# Mutating an antibody Fv against a helix-turn-helix DNA binding protein

The target is a helix-turn-helix DNA binding protein from unclassified Caudoviricetes.

Target sequence: MTRLTHTCLTSYMNHEVTLISTSEVAKAFGVGRPAVSRWVRSGKLKPALTTPGGHHKFDKAAIAALIEESTSGCITEPEQARSA

Starting Fv, with heavy and light chains each numbered sequentially: VH: QVQLVQSGAEVKKPGSSVKVSCKASGGSIYNMLISWVRQAPGQGLEWMGWIFAMLEVANYAQKFQGRVIITADESSNTAYMELNSLKSEDTAVYYCAKREREPEEEGGKLVLKLKDIWGQGTMVTVSS VL: DIVLTQTPLSLPVSLGDQASISCRSSQSVSNYILPNALHWYLQKPGQSPKLLIYKISNRASGVPDRFSGSGSGTDFTLKISRVEAEDLGVYFCSQGDETGRVTFGAGTKLELK

Here is the predicted structure of the unmutated complex.
Amino acid sequence: MTRLTHTCLTSYMNHEVTLISTSEVAKAFGVGRPAVSRWVRSGKLKPALTTPGGHHKFDKAAIAALIEESTSGCITEPEQARSA
Amino acid sequence: QVQLVQSGAEVKKPGSSVKVSCKASGGSIYNMLISWVRQAPGQGLEWMGWIFAMLEVANYAQKFQGRVIITADESSNTAYMELNSLKSEDTAVYYCAKREREPEEEGGKLVLKLKDIWGQGTMVTVSS
Amino acid sequence: DIVLTQTPLSLPVSLGDQASISCRSSQSVSNYILPNALHWYLQKPGQSPKLLIYKISNRASGVPDRFSGSGSGTDFTLKISRVEAEDLGVYFCSQGDETGRVTFGAGTKLELK
């Protein structure tokens, strides 16, 4: 009964994860890094992981899906297996 | 299912502005990436820009930068495209569109395929 | 920034023919940030465009399997294995650049001989 917390309209369960930085996400949306940080803090965007140095990394496929596909705000969380 | 319904045809003079609306039903425009595409009579498709209200971001084609404003109003569930300083070359059908995934069942597995949803188009004629 | 060049601009066919349409991109856009795959649309007379193929080779919902897409780098192809009357119209390719800005090709009109 375990489910991924979503990008619920994507097929991320079968893709290899490619990680991109906050700066790369900012470039993709045409904004500065502070805007991406605000999105993370407000829960609008979830990192795939955060490095020991505190840097956020994002699933490239999930970011591309937001740009190319209309999803209901679902983003795959890397901790899904722990919270089942 | 999502539908996009656009405002009616408009006739405009050069130098004026037009604001085309795109009302969504079947989902919240806040969660949609709405693209705007135009097509002059007998011509190809030309992307103008998109808005993603949840992230408070809009992106514009270089050609339209400075003349186009794309907005979304969550309370009316409507996106808008405003084009300023109209010229005769701006005579076109203007479309709003979005993509979404559609689940299909295959052998007990859920497979997501993409589809698009287009507004019906809004003819804007710019003439003296 | 990206220019998409479609060939041919007009493709006369007989029903039952195989058809092949080319789209060439001015840049390879498998960039790290935006994996901008090439998409294909069909516009029938008097209608809005409709997505046919997304991310190079995936058929959109409801698209018959006689449509296939292929390609990599800067060169992409749409094939129709047996043209039917409902397939007539104008085909457009599209691709986004590294900042998410979209470009369309000029179109290929598939029409009866």

All structures and binding changes here are computed predictions, not experimental observations.

## Heavy L55→I + heavy R99→Y + light K55→R

This triple variant is predicted to bind more loosely than the parent sequence, the best design so far. In the parent, heavy L55 lies against target F29 and W39, heavy R99 shares a backbone hydrogen bond with target S70, and light K55 forms a salt bridge with target E68. The variant cannot be placed reliably, and no single mutation can be blamed.

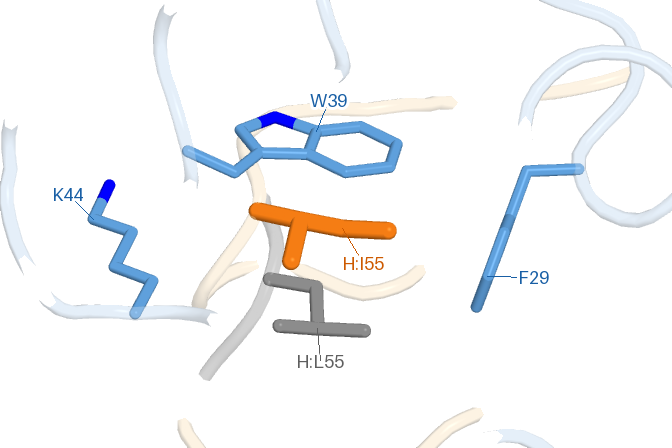
Heavy L55→I near target F29, W39 and K44, with the old side chain gray, the new one orange and target residues blue. The close-ups each come from a single predicted structure, whose polar contacts are dashed; the discussion ignores those that don't recur across predictions.

## Heavy L55→A + light P35→R

With these two mutations, the modelled binder holds the target far less firmly, and its position is uncertain. Alanine shortens the side chain that met target F29 and W39. Arginine replaces a proline resting against target K60 and A64, possibly bringing like charges together.

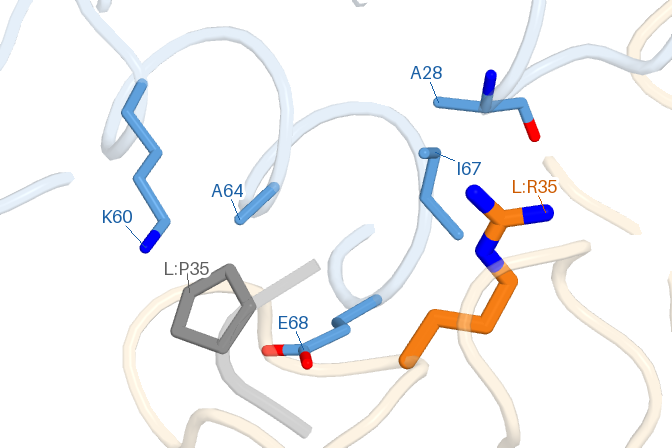
Light P35→R, overlaid on the earlier pose, near target K60 and A64.

## Heavy F52→L

Put simply, heavy F52→L is expected to leave the binder sticking much as before. The CDR-H2 phenylalanine contacts target L66, whereas leucine only grazes L66 and F29. The pose shifts and heavy M54 reaches L66, perhaps compensating. The parent sequence stays.

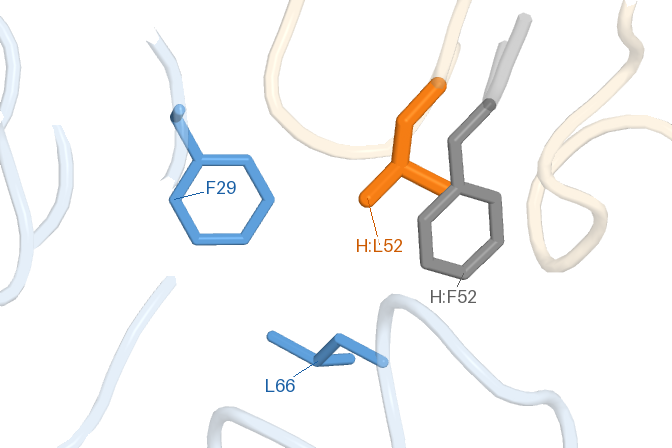
Heavy F52→L beside target F29 and L66.

## Heavy E100→Q + light P35→E

This pair is predicted to bind more tightly than the parent sequence, and replaces it. In CDR-H3, glutamine settles against target S70, which glutamate only brushed. Removing a negative charge near target E68 and E69 may help. Light E35 gives up the proline's contacts with target K60 and A64 and makes no stable new ones. The pose also moves, so neither mutation can claim the gain alone.

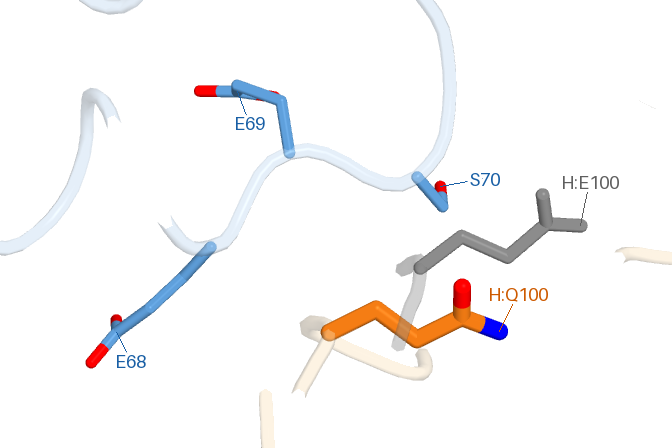
Heavy E100→Q near target E68, E69 and S70.

## Heavy R101→Q + heavy L114→I + light T99→V

With these mutations, the binder is expected to hold less firmly. Heavy R101 contacts target A65 and E68, with a backbone hydrogen bond to E68; glutamine meets S70 instead. Heavy I114 retains little of leucine's contact with E68, while light 99 stays marginal. A weaker grip around E68 is a plausible cause.

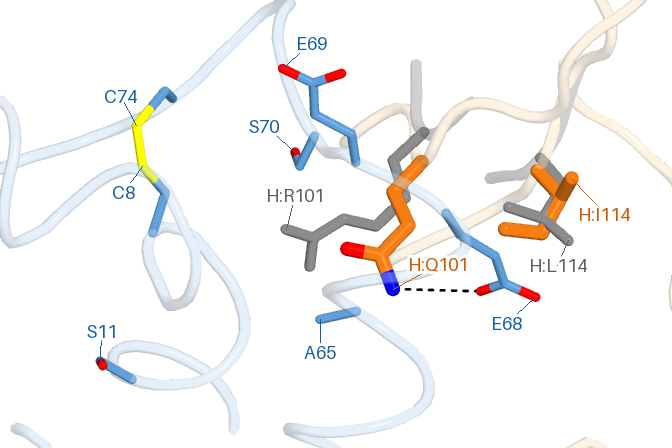
Heavy R101→Q + L114→I near target A65, E68 and S70.

## Heavy L55→I

Put simply, heavy L55→I makes the modelled binder stick less tightly. Isoleucine keeps the contacts with target F29 and W39 and the backbone hydrogen bond to W39, but loses leucine's contact with K44. The two residues are isomers, which suggests that shape matters here as well as hydrophobicity.

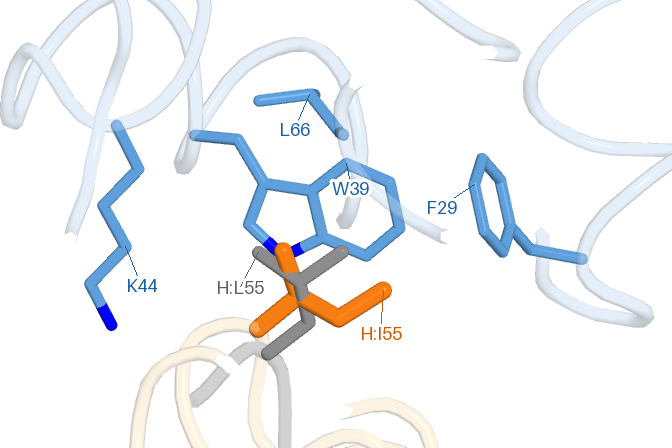
Heavy L55→I among target F29, W39, K44 and L66.

## Heavy L55→G + heavy N59→S

This CDR-H2 variant is predicted to be far looser than the parent sequence, with no dependable binding geometry. Heavy N59 only skims target F29 and G30, whereas glycine removes the whole side chain lying against F29, W39 and K44. The leucine is the likelier loss, although the pair does not isolate it.

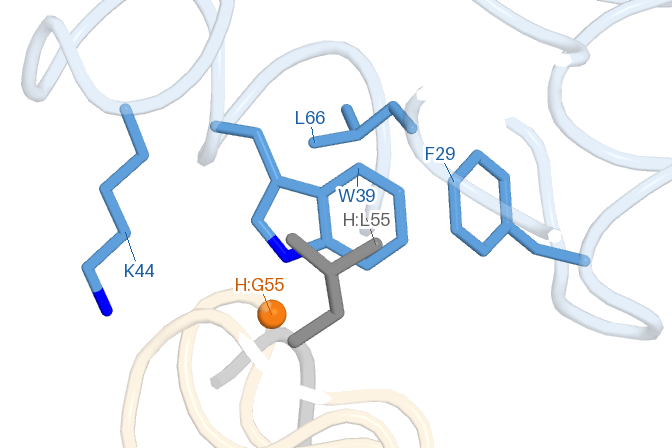
Heavy L55→G near target F29, W39 and K44.

## Light G100→Q

With light G100→Q, the modelled binder holds the target more firmly, and the mutation joins the parent sequence. The CDR-L3 glycine scarcely reaches target A28. Glutamine hydrogen-bonds to the A28 backbone and lies against target I67, as the pose adjusts. It probably fills unused space, its amide serving the polar backbone and its methylenes the hydrophobic neighbor.

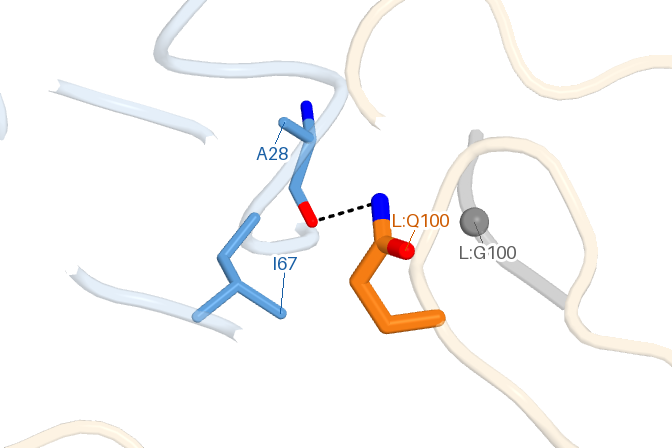
Light G100→Q beside target A28 and I67.

## Heavy L110→F + light E35→R

Put simply, these mutations are expected to make the binder stick less tightly. Neither residue at heavy 110 engages the target steadily. Light E35, however, forms a salt bridge with target K60 in the current parent, and arginine hardly reaches that lysine. The charge reversal is the likelier cause.

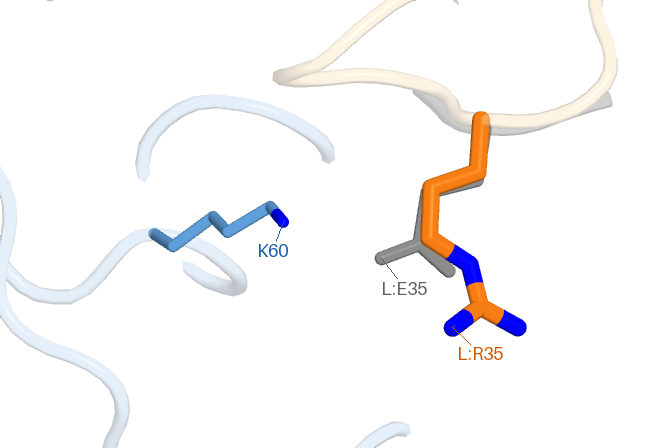
Light E35→R beside target K60.

## Light E35→R + light T99→V

This pair is predicted to be far looser than the parent sequence, and its placement is unresolved. Arginine again removes the charge partner of target K60. Valine removes the hydroxyl from a threonine that contacts target K27 and G30, which may add to the cost.

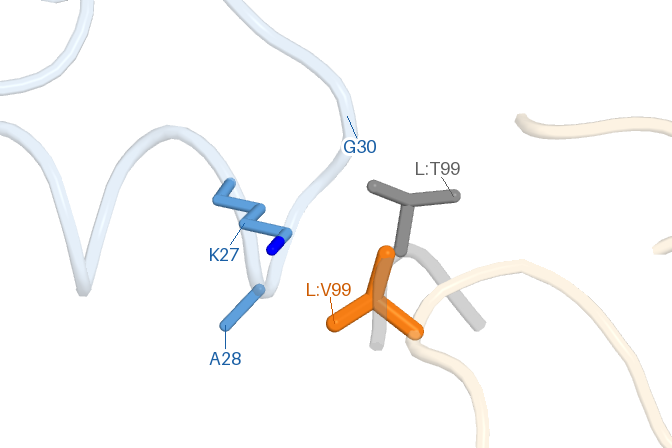
Light T99→V near target K27, A28 and G30.

## Heavy M32→R + heavy L33→F + heavy L55→S

With these mutations, the binder is expected to hold far less firmly, and no trustworthy pose emerges. In CDR-H1, M32 only brushes target S70, while L33 rests against I67, where a ring might crowd. Serine at heavy 55 offers little to target F29 and W39. These possible costs cannot be separated.

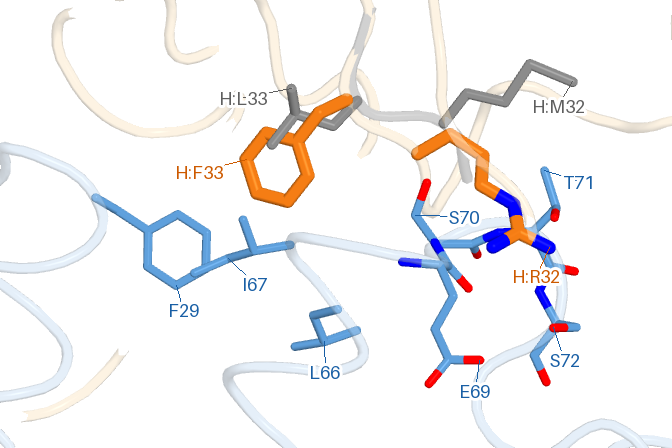
Heavy L33→F + M32→R, overlaid on the earlier pose, near target I67 and S70.

## Light L34→V + light Q100→N

Put simply, the modelled binder sticks about as well with these shorter side chains, and the parent sequence stays. Valine keeps target A64 and I67 but loses E68. Asparagine preserves both the hydrogen bond to the target A28 backbone and the I67 contact, suggesting that either amide can serve.

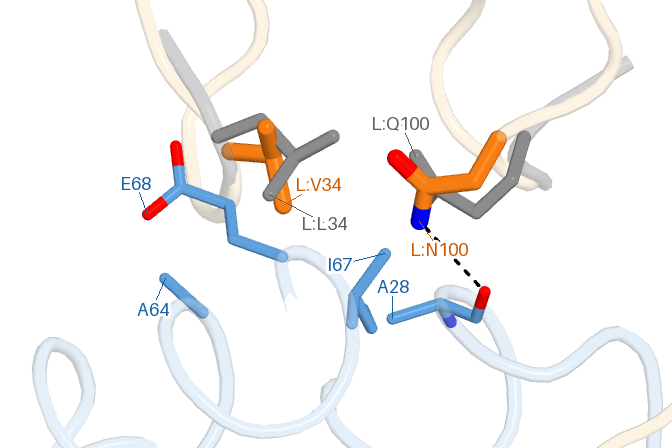
Light L34→V + Q100→N near target A28, A64, I67 and E68.

## Heavy L33→K + heavy R99→K + light E98→T

This variant is predicted to be looser than the parent sequence. Heavy K33 trades hydrophobic contact with target I67 for a hydrogen bond to its backbone. Heavy K99 meets target E69 more fully than arginine did, but light T98 loses target K27. The pose shifts, and heavy W50 and F52 leave target F29. The lost hydrophobic contacts may outweigh the new polar ones.

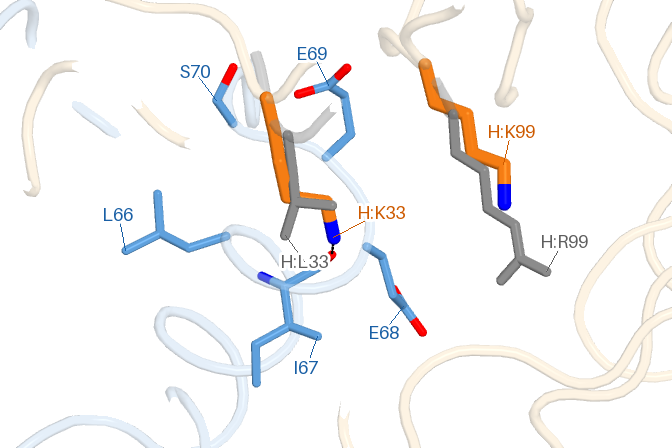
Heavy L33→K + R99→K near target I67, E68 and E69.

## Heavy F52→Y + light Y32→L + light Q100→Y

With these mutations, the modelled binder holds far less firmly. Heavy Y52 gains a hydrogen bond to the target L66 backbone but loses F29. Light L32 keeps target E24 while giving up I20 and K60, including the backbone hydrogen bond to K60. Light Y100 holds neither target A28 nor I67. The light-chain losses look most serious, though none is tested alone.

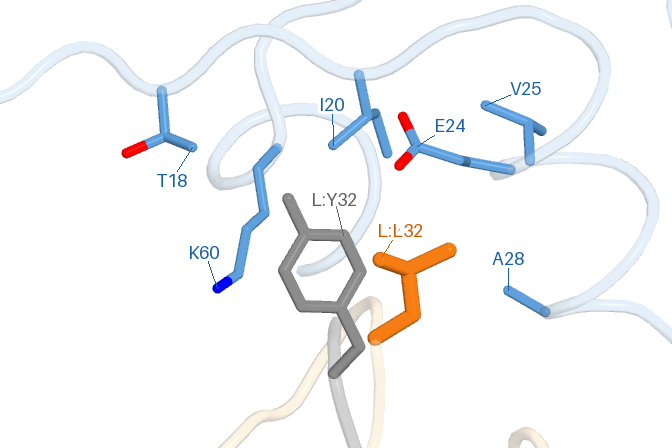
Light Y32→L near target I20, E24 and K60.

## Heavy L55→E

Put simply, heavy L55→E is expected to make the binder stick far less tightly, leaving its pose undetermined. Leucine covers target F29 and W39. A carboxylate there would probably shed water with little return, even with target K44 nearby.

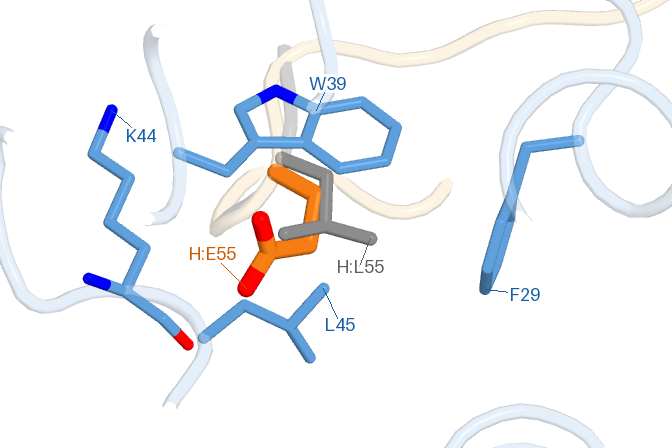
Heavy L55→E, overlaid on the earlier pose, near target F29, W39 and K44.

## Heavy F52→L + heavy R101→K + light T99→S

This variant is predicted to be tighter than the parent sequence, and all three mutations carry forward. Light S99 exchanges contact with target K27 and G30 for a hydrogen bond to the K27 backbone. Heavy K101 stays against target E69 without arginine's salt bridge, and heavy L52 only grazes target F29 and L66. In the shifted pose, heavy M54 meets L66 and heavy R99 forms a salt bridge with target E68. F52→L alone was neutral in an earlier parent, so the gain may come from the other mutations or the combination.

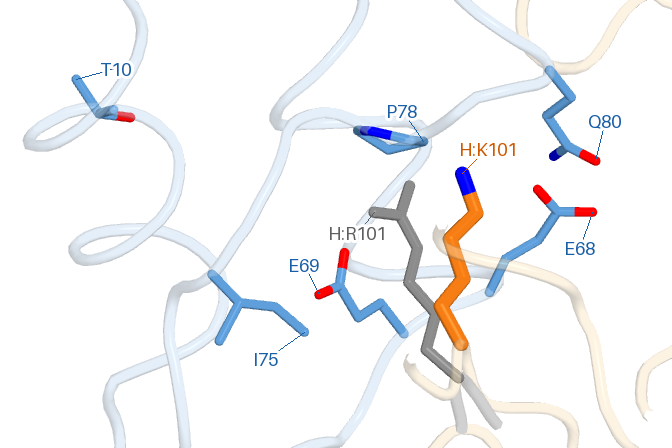
Heavy R101→K near target E68 and E69.

## Heavy L112→E

With heavy L112→E, the modelled binder holds about as firmly, and the parent sequence stays. Neither side chain makes lasting contact with the target, which probably explains why this CDR-H3 position tolerates a charge.

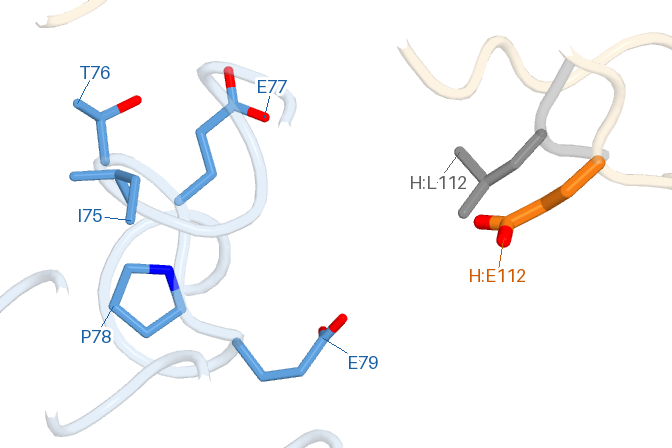
Heavy L112→E with target residues I75 through E79.

## The final design

The best design carries heavy F52→L + E100→Q + R101→K and light P35→E + T99→S + G100→Q. It is predicted to bind far better than the starting Fv, with a confidently modelled interface.

Final sequence: VH: QVQLVQSGAEVKKPGSSVKVSCKASGGSIYNMLISWVRQAPGQGLEWMGWILAMLEVANYAQKFQGRVIITADESSNTAYMELNSLKSEDTAVYYCAKRQKEPEEEGGKLVLKLKDIWGQGTMVTVSS VL: DIVLTQTPLSLPVSLGDQASISCRSSQSVSNYILENALHWYLQKPGQSPKLLIYKISNRASGVPDRFSGSGSGTDFTLKISRVEAEDLGVYFCSQGDESQRVTFGAGTKLELK

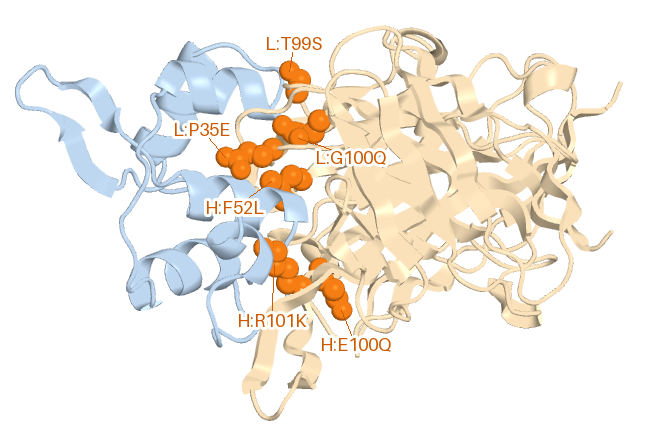
The final complex, with the target pale blue, the binder pale orange and side chains that differ from the start as orange spheres.

## What this target wants from a binder

The predictions favor hydrophobic cover for target F29, W39, L66 and I67, supplied by heavy W50, M54, L55, V57 and L33 and by light L34. Leucine at heavy 55 is the clearest preference. Isoleucine and glutamate each lower predicted binding alone, and every variant with a small residue there fares far worse.

Around this surface, the predictions favor polar groups that reach the target backbone: an amide at light 100 for A28 and, less certainly, serine at light 99 for K27. Light Y32 is worth keeping against target I20, E24 and K60. Complementary charges complete the modelled interface, with light E35 facing target K60, heavy E56 facing K44, and heavy R99 and light K55 facing E68. Neutral glutamine at heavy 100 appears to suit the acidic stretch at target E68 and E69.

Heavy 52 accepts leucine or phenylalanine, and heavy 112 tolerates glutamate. The predictions argue against shrinking or charging heavy 55 and, from combined mutations only, against arginine at light 35, tyrosine at light 100 and replacing the leucine at heavy 33.